The starting design was a 64-residue minibinder with two helices, modelled against a 4-vinyl reductase 4VR domain-containing protein from Nitrososphaerota.

Target sequence: MYRSTLSVNGEIAKELLALAREKNMTLFSLTNQILETAILLMKMGVDFQGLRNLVGVMKILRDVDAVVIPSDFLDKLILELYKNNAKDLQNAFKQIGIELAEYFKLEAMDIEKLVSLAQTLSNFFPLKRVSLRRLNHTTYELSAVGVGGRIESTTCVYYFVEGVLEKYGLEIQDKTISKGLINVKFSEKF

Starting binder sequence: REIDLSHPEERKAFDEIVRPARAVLEAERDSGGGSSLPFLYFLQSLSKLYQKQLAEVEEEERRQ

Here is the predicted structure of the unmutated complex.
Amino acid sequence: MYRSTLSVNGEIAKELLALAREKNMTLFSLTNQILETAILLMKMGVDFQGLRNLVGVMKILRDVDAVVIPSDFLDKLILELYKNNAKDLQNAFKQIGIELAEYFKLEAMDIEKLVSLAQTLSNFFPLKRVSLRRLNHTTYELSAVGVGGRIESTTCVYYFVEGVLEKYGLEIQDKTISKGLINVKFSEKF
Amino acid sequence: REIDLSHPEERKAFDEIVRPARAVLEAERDSGGGSSLPFLYFLQSLSKLYQKQLAEVEEEERRQ
């Protein structure tokens, strides 16, 4: 095992030493684990802003008590519920979007920051993409790909997005929904 | 792992989830639809229920 010397800001070094003492680790061990993890994340496409965004993402996931379920299972559940409860389900996803946006706002004050957090999360899901484009001073275009394996699922994701956008004080001007794809144009209210 | 609804035991396990999900969704509708917290909490519990039921189906298949 080779050792090498790196120069760091004195205040950062002080924080590293304090943290190492708190966790009963050597400065060497803590520093290597932090750097190794950061390097791995950056190789996966997470830049410096992405590293800071991960804290926000983890806080959101913890605050909402997020769980992971297979997308195939969710697609099938949504399909079954759509048969006689399509409007109820659409409204439920919208209301969930409105309610969860309260937690999103704790880490992302505006929609640009929220999409930045979502893009950081999407780096772990190569078939899913989200992007936001500013069309002018007050108008945006949101595109999401890989969202739902059936049109019913994608439609539910749209209503979730609608609820979130409404909670951020944004007005939807146009939408396109197709299997796995959502495109939404929206604007700030004056 | 994908669920195979053509498999009788997997269909049965899936139906055991659909029935209460529909009931919660309809209860939210009947209460005026002001909050979907009960449905959200049900969705949050689904991962545990689904994994438990699927594991039981896989164990039965291995024993046969």
């Amino acid at each position: 095992m080779y050792r090498s010397t790196l120069s760091v800001n004195g205040e950062i070094a002080k924080e590293l030493l304090a943290l190492a003492r708190e966790k009963n680790m050597t400065l060497f061990s803590l520093t290597n684990q932090i750097l190794e993890t950061a390097i791995l994340l950056m190789k996966m496409g997470v830049d410096f802003q992405g590293l800071r965004n991960l804290v926000g993402v983890m806080k959101i996931l913890r605050d909402v008590d997020a769980v992971v379920i297979p997308s195939d299972f969710l697609d099938k559940l949504i399909l079954e519920l759509y048969k006689n409860n399509a409007k109820d389900l659409q409204n439920a996803f919208k209301q969930i979007g409105i309610e969860l946006a309260e937690y999103f706002k704790l880490e992302a004050m505006d929609i640009e920051k929220l999409v930045s957090l979502a893009q950081t999360l999407s780096n772990f899901f190569p078939l899913k993409r989200v992007s936001l484009r500013r069309l002018n001073h007050t108008t945006y275009e949101l595109s999401a790909v890989g969202v739902g394996g059936r049109i019913e699922s994608t439609t539910c994701v749209y209503y979730f997005v609608e609820g979130v956008l409404e909670k951020y004080g944004l007005e939807i001007q146009d939408k396109t929904i197709s299997k796995g794809l959502i495109n939404v144009k929206f604007s700030e209210k004056f | 792992r994908e669920i195979d609804l053509s498999h009788p035991e997997e269909r049965k396990a899936f139906d055991e989830i659909v029935r209460p999900a529909r009931a919660v969704l309809e209860a939210e509708r009947d209460s005026g639809g002001g909050s979907s917290l009960p449905f959200l909490y049900f969705l949050q519990s689904l991962s545990k229920l689904y994994q438990k039921q699927l594991a039981e189906v896989e164990e039965e298949e291995r024993r046969q």

The binder's N-terminal loop lay against target Asp72 and Lys76. Its first helix ran from target Phe73 past Glu80 and Asn85 to Asp88, while the connecting loop and second helix reached target Ala92, Ile96, Glu99 and the stretch from Val64 to Pro70.

All structures and binding effects here are model predictions, and experiments might show otherwise. Each round made replacements in the binder and compared the result with the reference, the best design up to that point.

## Round 1: positions 11 and 44

Arg11Lys with Gln44Asn ranked worse than the starting design. Binder Arg11 had formed a salt bridge with target Glu80, and Gln44 had hydrogen-bonded to the backbone of target Val64 and Asp65. Both replacements kept the chemistry but shortened the reach, which may have mattered, although the variant could not be placed reliably.

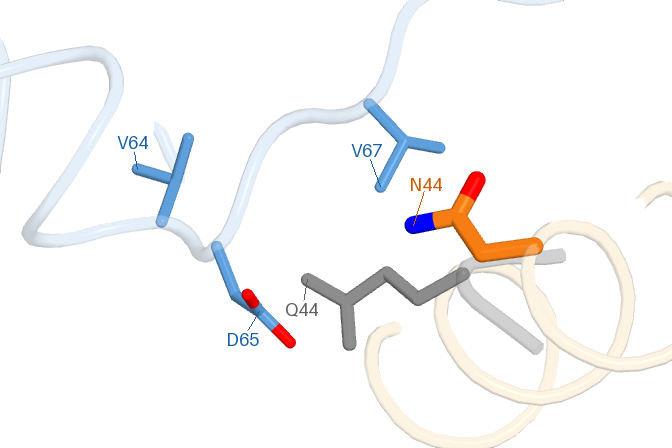
Gln44Asn near target Val64, Asp65 and Val67, with the old side chain gray, the new one orange and target residues blue. Here and below, any dashes link polar atoms that lie close in one sampled model; the text goes by what most predictions agree on, which may be fewer bonds.

## Round 2: position 53

Gln53Ala raised the predicted affinity and became the reference. Neither side chain made a lasting contact with the target, though binder Phe39 gained packing against target Leu81. Alanine may have steadied the second helix, but the contacts offered no direct explanation.

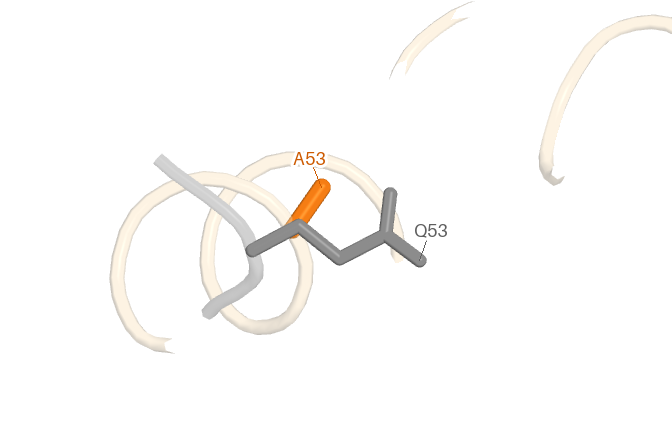
Gln53Ala, with no target residue near enough to be drawn.

## Round 3: positions 11 and 26

With Arg11Gln and Glu26Val, predicted affinity fell sharply. Glutamine lacks the charge with which binder Arg11 had paired with target Glu80, and valine's side chain cannot hydrogen-bond to target Asn85 as Glu26 had. Either loss could have contributed, and the binding mode became uncertain.

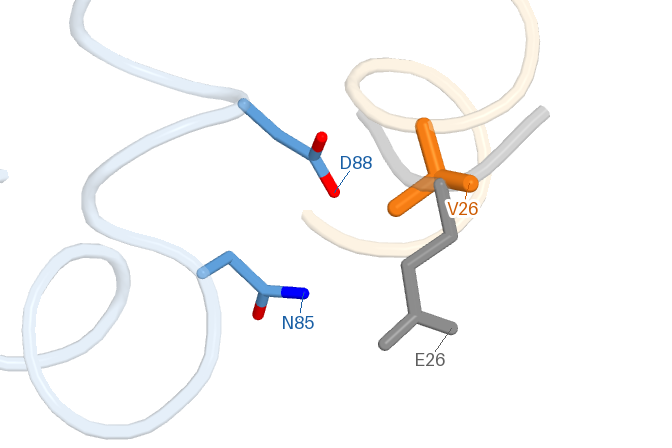
Glu26Val beside target Asn85 and Asp88.

## Round 4: positions 17 and 43

Ile17Val and Leu43Val together ranked far worse. Binder Val17 kept the packing on target Phe73, and Val43 met target Leu77, whereas Leu43 had only grazed target Val67 and Ile96. Binder Ser36 and Leu37 gained contacts, but Phe39 lost target Ala92, Leu46 lost target Ile69, and Gln44 lost its hydrogen bond to target Val64. The smaller side chains may have let the second helix settle less favorably.

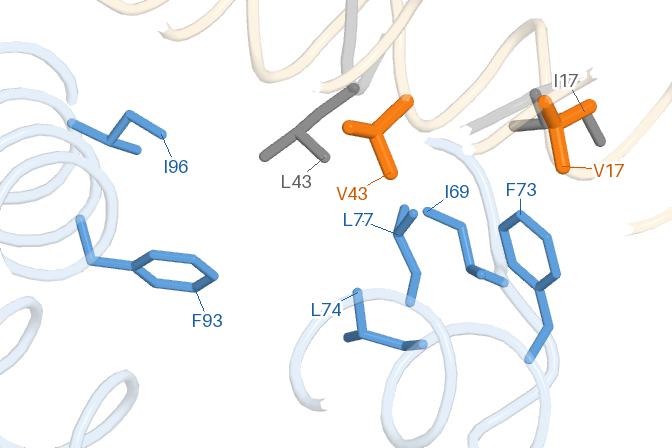
Leu43Val and Ile17Val among target Ile69, Phe73, Leu77 and Ile96.

## Round 5: positions 22, 28 and 37

Arg22Leu, Glu28Leu and Leu37Tyr were expected to reduce affinity greatly. Binder Arg22 had hydrogen-bonded to target Asn85 and the backbone of Glu80, which a leucine side chain cannot do. Binder Glu28 had only skimmed target Ala92, and Leu37 had rested on target Glu99. No dependable placement emerged to separate the three effects.

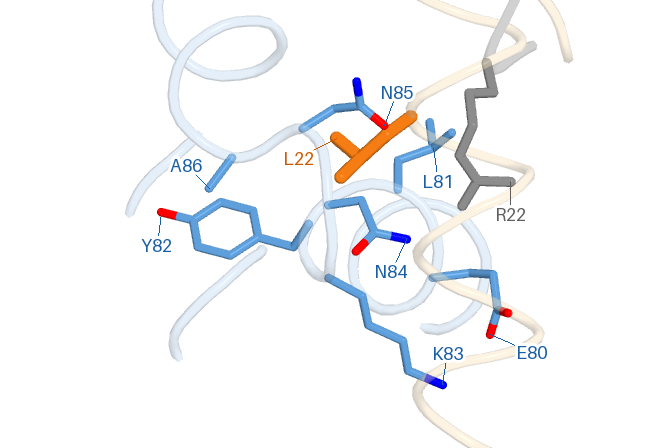
Arg22Leu near target Glu80, Leu81 and Asn85, with the variant laid onto the earlier pose.

## Round 6: positions 14, 17 and 25

The combination of Phe14Gln, Ile17Met and Leu25Ile underperformed badly in silico. Binder Phe14 had spanned target Phe73, Lys76, Leu77 and Glu80, with Ile17 also on target Phe73 and Leu25 on target Asn85, Asp88 and Leu89. Losing the broad aromatic face was a plausible cause, although three packing residues changed and the new arrangement was unresolved.

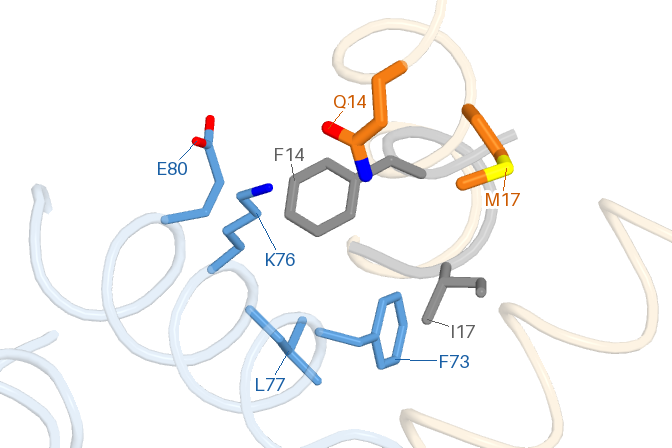
Phe14Gln and Ile17Met by target Phe73, Lys76, Leu77 and Glu80, overlaid on the earlier pose.

## Round 7: positions 14 and 29

Predicted affinity was much lower with Phe14Asn and Arg29Tyr. Asparagine is small and polar, probably a poor cover for target Phe73 and Leu77. Tyrosine lacks the charge behind binder Arg29's salt bridge to target Asp88. Both ends of the first helix's contact surface changed, and its position became doubtful.

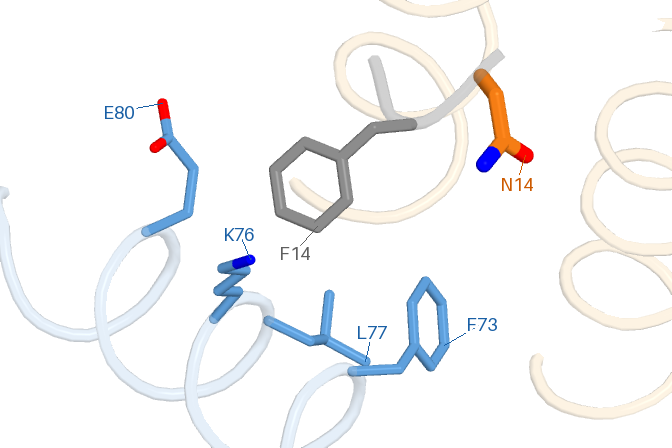
Phe14Asn facing target Phe73, Lys76, Leu77 and Glu80, overlaid on the earlier pose.

## Round 8: positions 26, 37 and 42

A variant carrying Glu26Lys, Leu37Ile and Phe42His ranked far below the reference. It reversed the charge of the binder residue bonded to target Asn85, moved the branch point of the side chain on target Glu99, and added polarity where binder Phe42 had brushed target Leu77. Without a trustworthy model of the complex, the cause remained open.

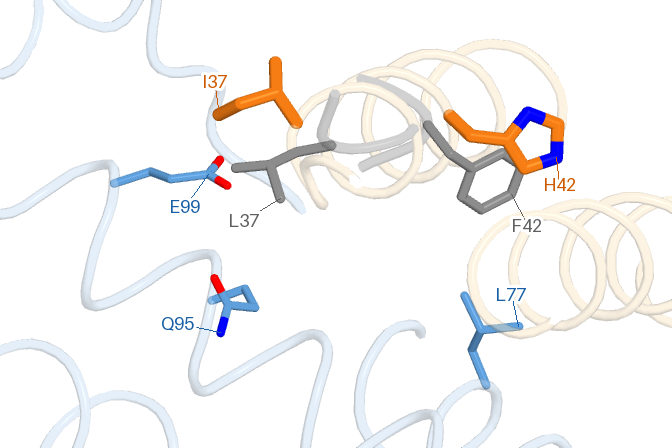
Leu37Ile and Phe42His near target Leu77, Gln95 and Glu99.

## Round 9: positions 14 and 28

Phe14Asp with Glu28Gln lowered predicted affinity steeply. Binder Glu28 had hardly reached target Ala92, so suspicion fell on the aspartate, which would bring a negative charge near target Glu80 and leave target Phe73 and Leu77 less covered. This remained an inference, as the variant had no clear binding mode.

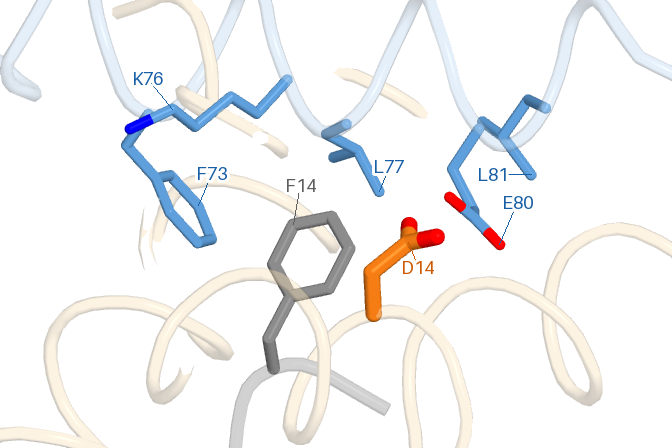
Phe14Asp near target Phe73, Leu77 and Glu80, overlaid on the earlier pose.

## Round 10: positions 2, 17 and 44

Glu2Gln, Ile17Lys and Gln44Asn gave a much lower predicted affinity. Neutralizing binder Glu2 might have eased repulsion from target Asp72. However, lysine put a charge where binder Ile17 had packed on target Phe73, and asparagine may have fallen short of the target Val64 backbone. The model could not settle on a placement.

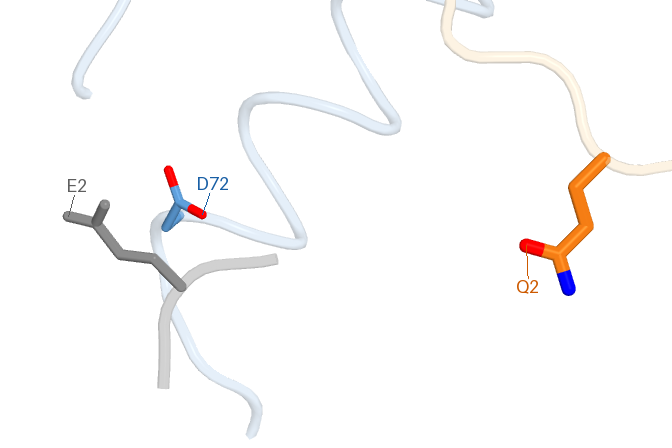
Glu2Gln beside target Asp72, overlaid on the earlier pose.

## Round 11: positions 3, 28 and 50

Ile3Phe, Glu28Asn and Tyr50Phe underperformed the reference by a wide margin in silico. Binder Ile3 had packed on target Phe73 and bonded through its backbone to target Lys76, so a bulkier ring might have displaced the loop. Binder Tyr50, which lay on target Pro70 and Phe73, lost only its hydroxyl, and Glu28 had been peripheral. The uncertain structure singled out none of them.

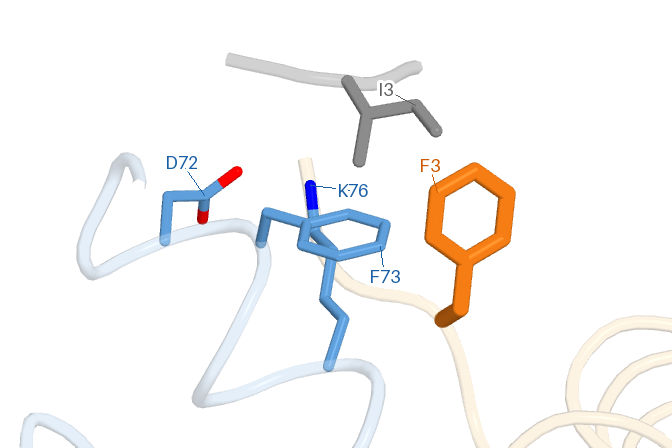
Ile3Phe near target Asp72, Phe73 and Lys76, overlaid on the earlier pose.

## Round 12: position 36

Ser36Tyr alone ranked far worse. Binder Ser36 had held no consistent contact, whereas Tyr36 hydrogen-bonded to target Asn91, packed on target Ala92, Gln95 and Ile96, and made a backbone hydrogen bond to target Glu99. Binder Gln44 also gained target Val67. However, binder Ala21 and Phe39 both lost target Leu81, and Leu46 lost target Ile69. In this background, fitting the ring at the edge apparently cost hydrophobic packing elsewhere.

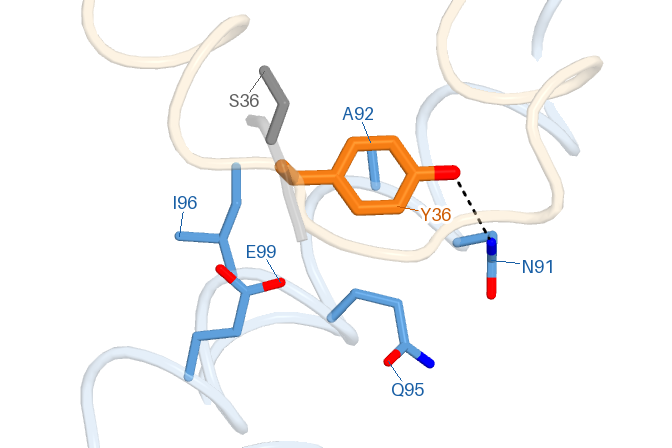
Ser36Tyr among target Asn91, Ala92, Gln95, Ile96 and Glu99, with the old binder laid onto the new pose.

## Round 13: positions 29 and 43

Predicted affinity dropped heavily with Arg29Lys and Leu43Val. Lysine kept the charge but lacks arginine's forked, flat head, which may have suited target Asp88. Valine again shortened a binder side chain lying near target Val67 and Ile96. The complex was too uncertain to show which mattered.

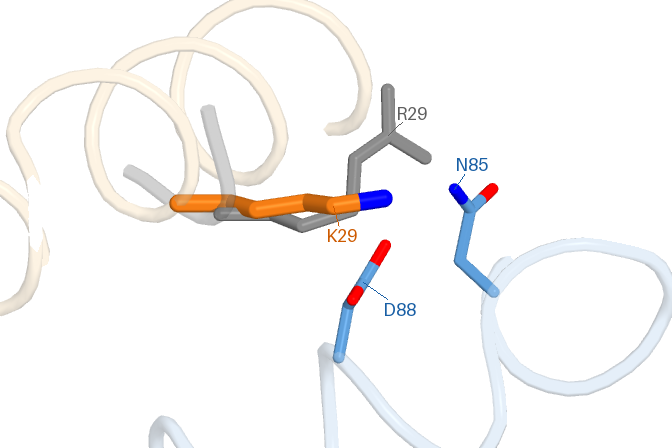
Arg29Lys beside target Asn85 and Asp88.

## Round 14: position 39

Phe39Ile was expected to reduce affinity substantially. Binder Phe39 had bridged target Leu81, Leu89 and Ala92, but isoleucine reached only Ala92. Binder Leu37 also lost target Glu99, while Ser36 gained target Gln95. This single replacement suggested that the site needed the ring's size and reach as well as its hydrophobicity.

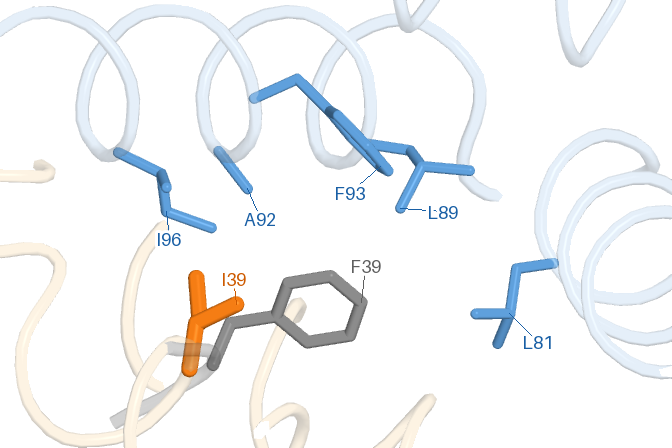
Phe39Ile facing target Leu81, Leu89 and Ala92.

## Round 15: positions 2, 14 and 26

Together, Glu2Asn, Phe14Arg and Glu26Asn ranked much worse. The asparagines removed a like charge near target Asp72 and shortened the binder's reach toward target Asn85. Arginine could in principle pair with target Glu80, but like the other polar residues tried here it probably covered target Phe73 and Leu77 poorly. No reliable binding mode was found.

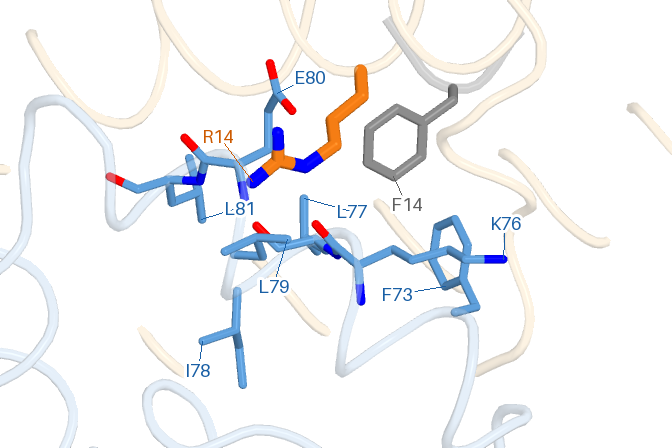
Phe14Arg near target Phe73, Lys76, Leu77 and Glu80, overlaid on the earlier pose.

## Round 16: positions 9 and 20

Glu9Ile with Pro20Lys outperformed the reference in silico and took its place. Neither position engaged the target steadily, before or after. Binder Arg22 gained packing on target Asn85 but lost its bond to the target Glu80 backbone, and Gln44 regained the target Asp65 backbone. Binder Ile17 lost target Phe73, and Phe39 lost target Leu81. These mixed shifts did not explain the gain. Removing a proline may have regularized the first helix, though that replacement was not tried alone.

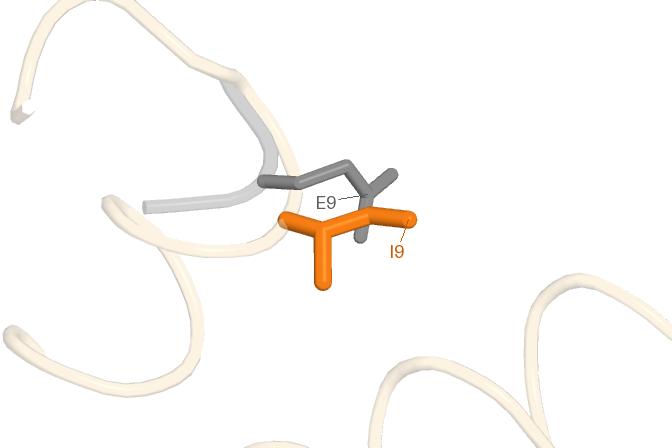
Glu9Ile, with no target residue near enough to be drawn.

## Round 17: positions 33 and 36

Gly33Leu and Ser36Tyr left predicted affinity about unchanged, and the reference stood. Binder position 33 stayed clear of the target. Binder Ser36 had by now touched target Ala92 and bonded through its backbone to target Glu99, whereas Tyr36 packed on target Asn91, Ala92 and Gln95 without that bond. Binder Phe39 recovered target Leu81 and Arg22 the target Glu80 backbone, while Ser35 and Gln44 lost hydrogen bonds to target Glu99 and Asp65, respectively. Gains and losses seemed to cancel.

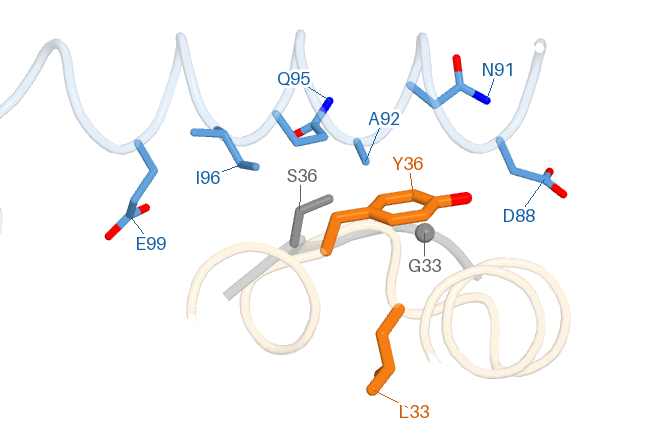
Ser36Tyr and Gly33Leu near target Asn91, Ala92, Gln95 and Glu99.

## Round 18: positions 33, 36 and 51

With Gly33Leu, Ser36Tyr and Gln51Arg, predicted affinity rose, and all three were carried forward. Binder Tyr36 again packed on target Asn91, Ala92 and Gln95, and Phe39 recovered target Leu81. Binder Leu25 lost target Leu81, and Ser35 its bond to target Glu99. Comparison with the previous round credited Gln51Arg in this background, yet neither Arg51 nor Leu33 held a target contact. Longer-range attraction to the target's acidic residues was one untested possibility.

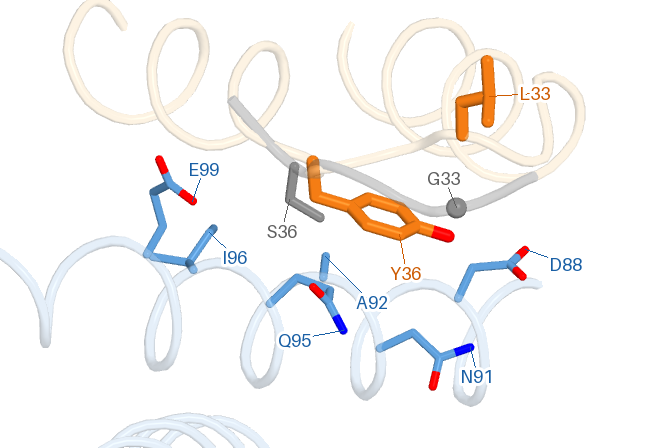
Ser36Tyr and Gly33Leu near target Asp88, Asn91, Ala92 and Gln95.

## The resulting design

The best design came from round 18 and carried Glu9Ile, Pro20Lys, Gly33Leu, Ser36Tyr, Gln51Arg and Gln53Ala. It ranked far better than the start, with a confidently predicted interface.

Final binder sequence: REIDLSHPIERKAFDEIVRKARAVLEAERDSGLGSYLPFLYFLQSLSKLYRKALAEVEEEERRQ

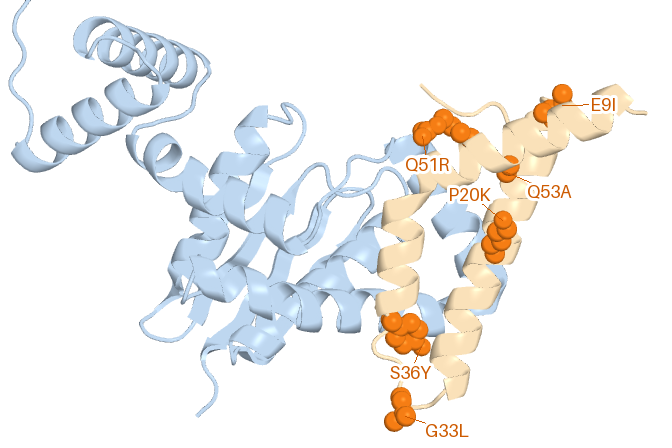
The final complex, with the target pale blue, the binder pale orange and side chains that differ from the start as orange spheres.

## What the target wants

The predictions favored a hydrophobic interface built around two binder aromatics: Phe14 across target Phe73 and Leu77, and Phe39 across target Leu81, Leu89 and Ala92. Binder Ile3, Val18, Ala21, Leu25, Leu40, Leu46 and Tyr50 filled in around them. At the rim, the favored designs kept long polar side chains: binder Arg22 and Glu26 for target Asn85, Arg29 for target Asp88, and Gln44 for the backbone of target Val64 and Asp65.

The predictions argued against a smaller side chain at binder position 39. They also disfavored variants with polar or charged residues at 14, valine at 43, or altered rim contacts, though those replacements always came with others. Tyrosine at binder position 36 depended on its background, and its extra contacts were no guarantee of improvement. The favored route was to preserve the existing contacts and adjust positions away from the target, since every gain in predicted affinity involved such a replacement.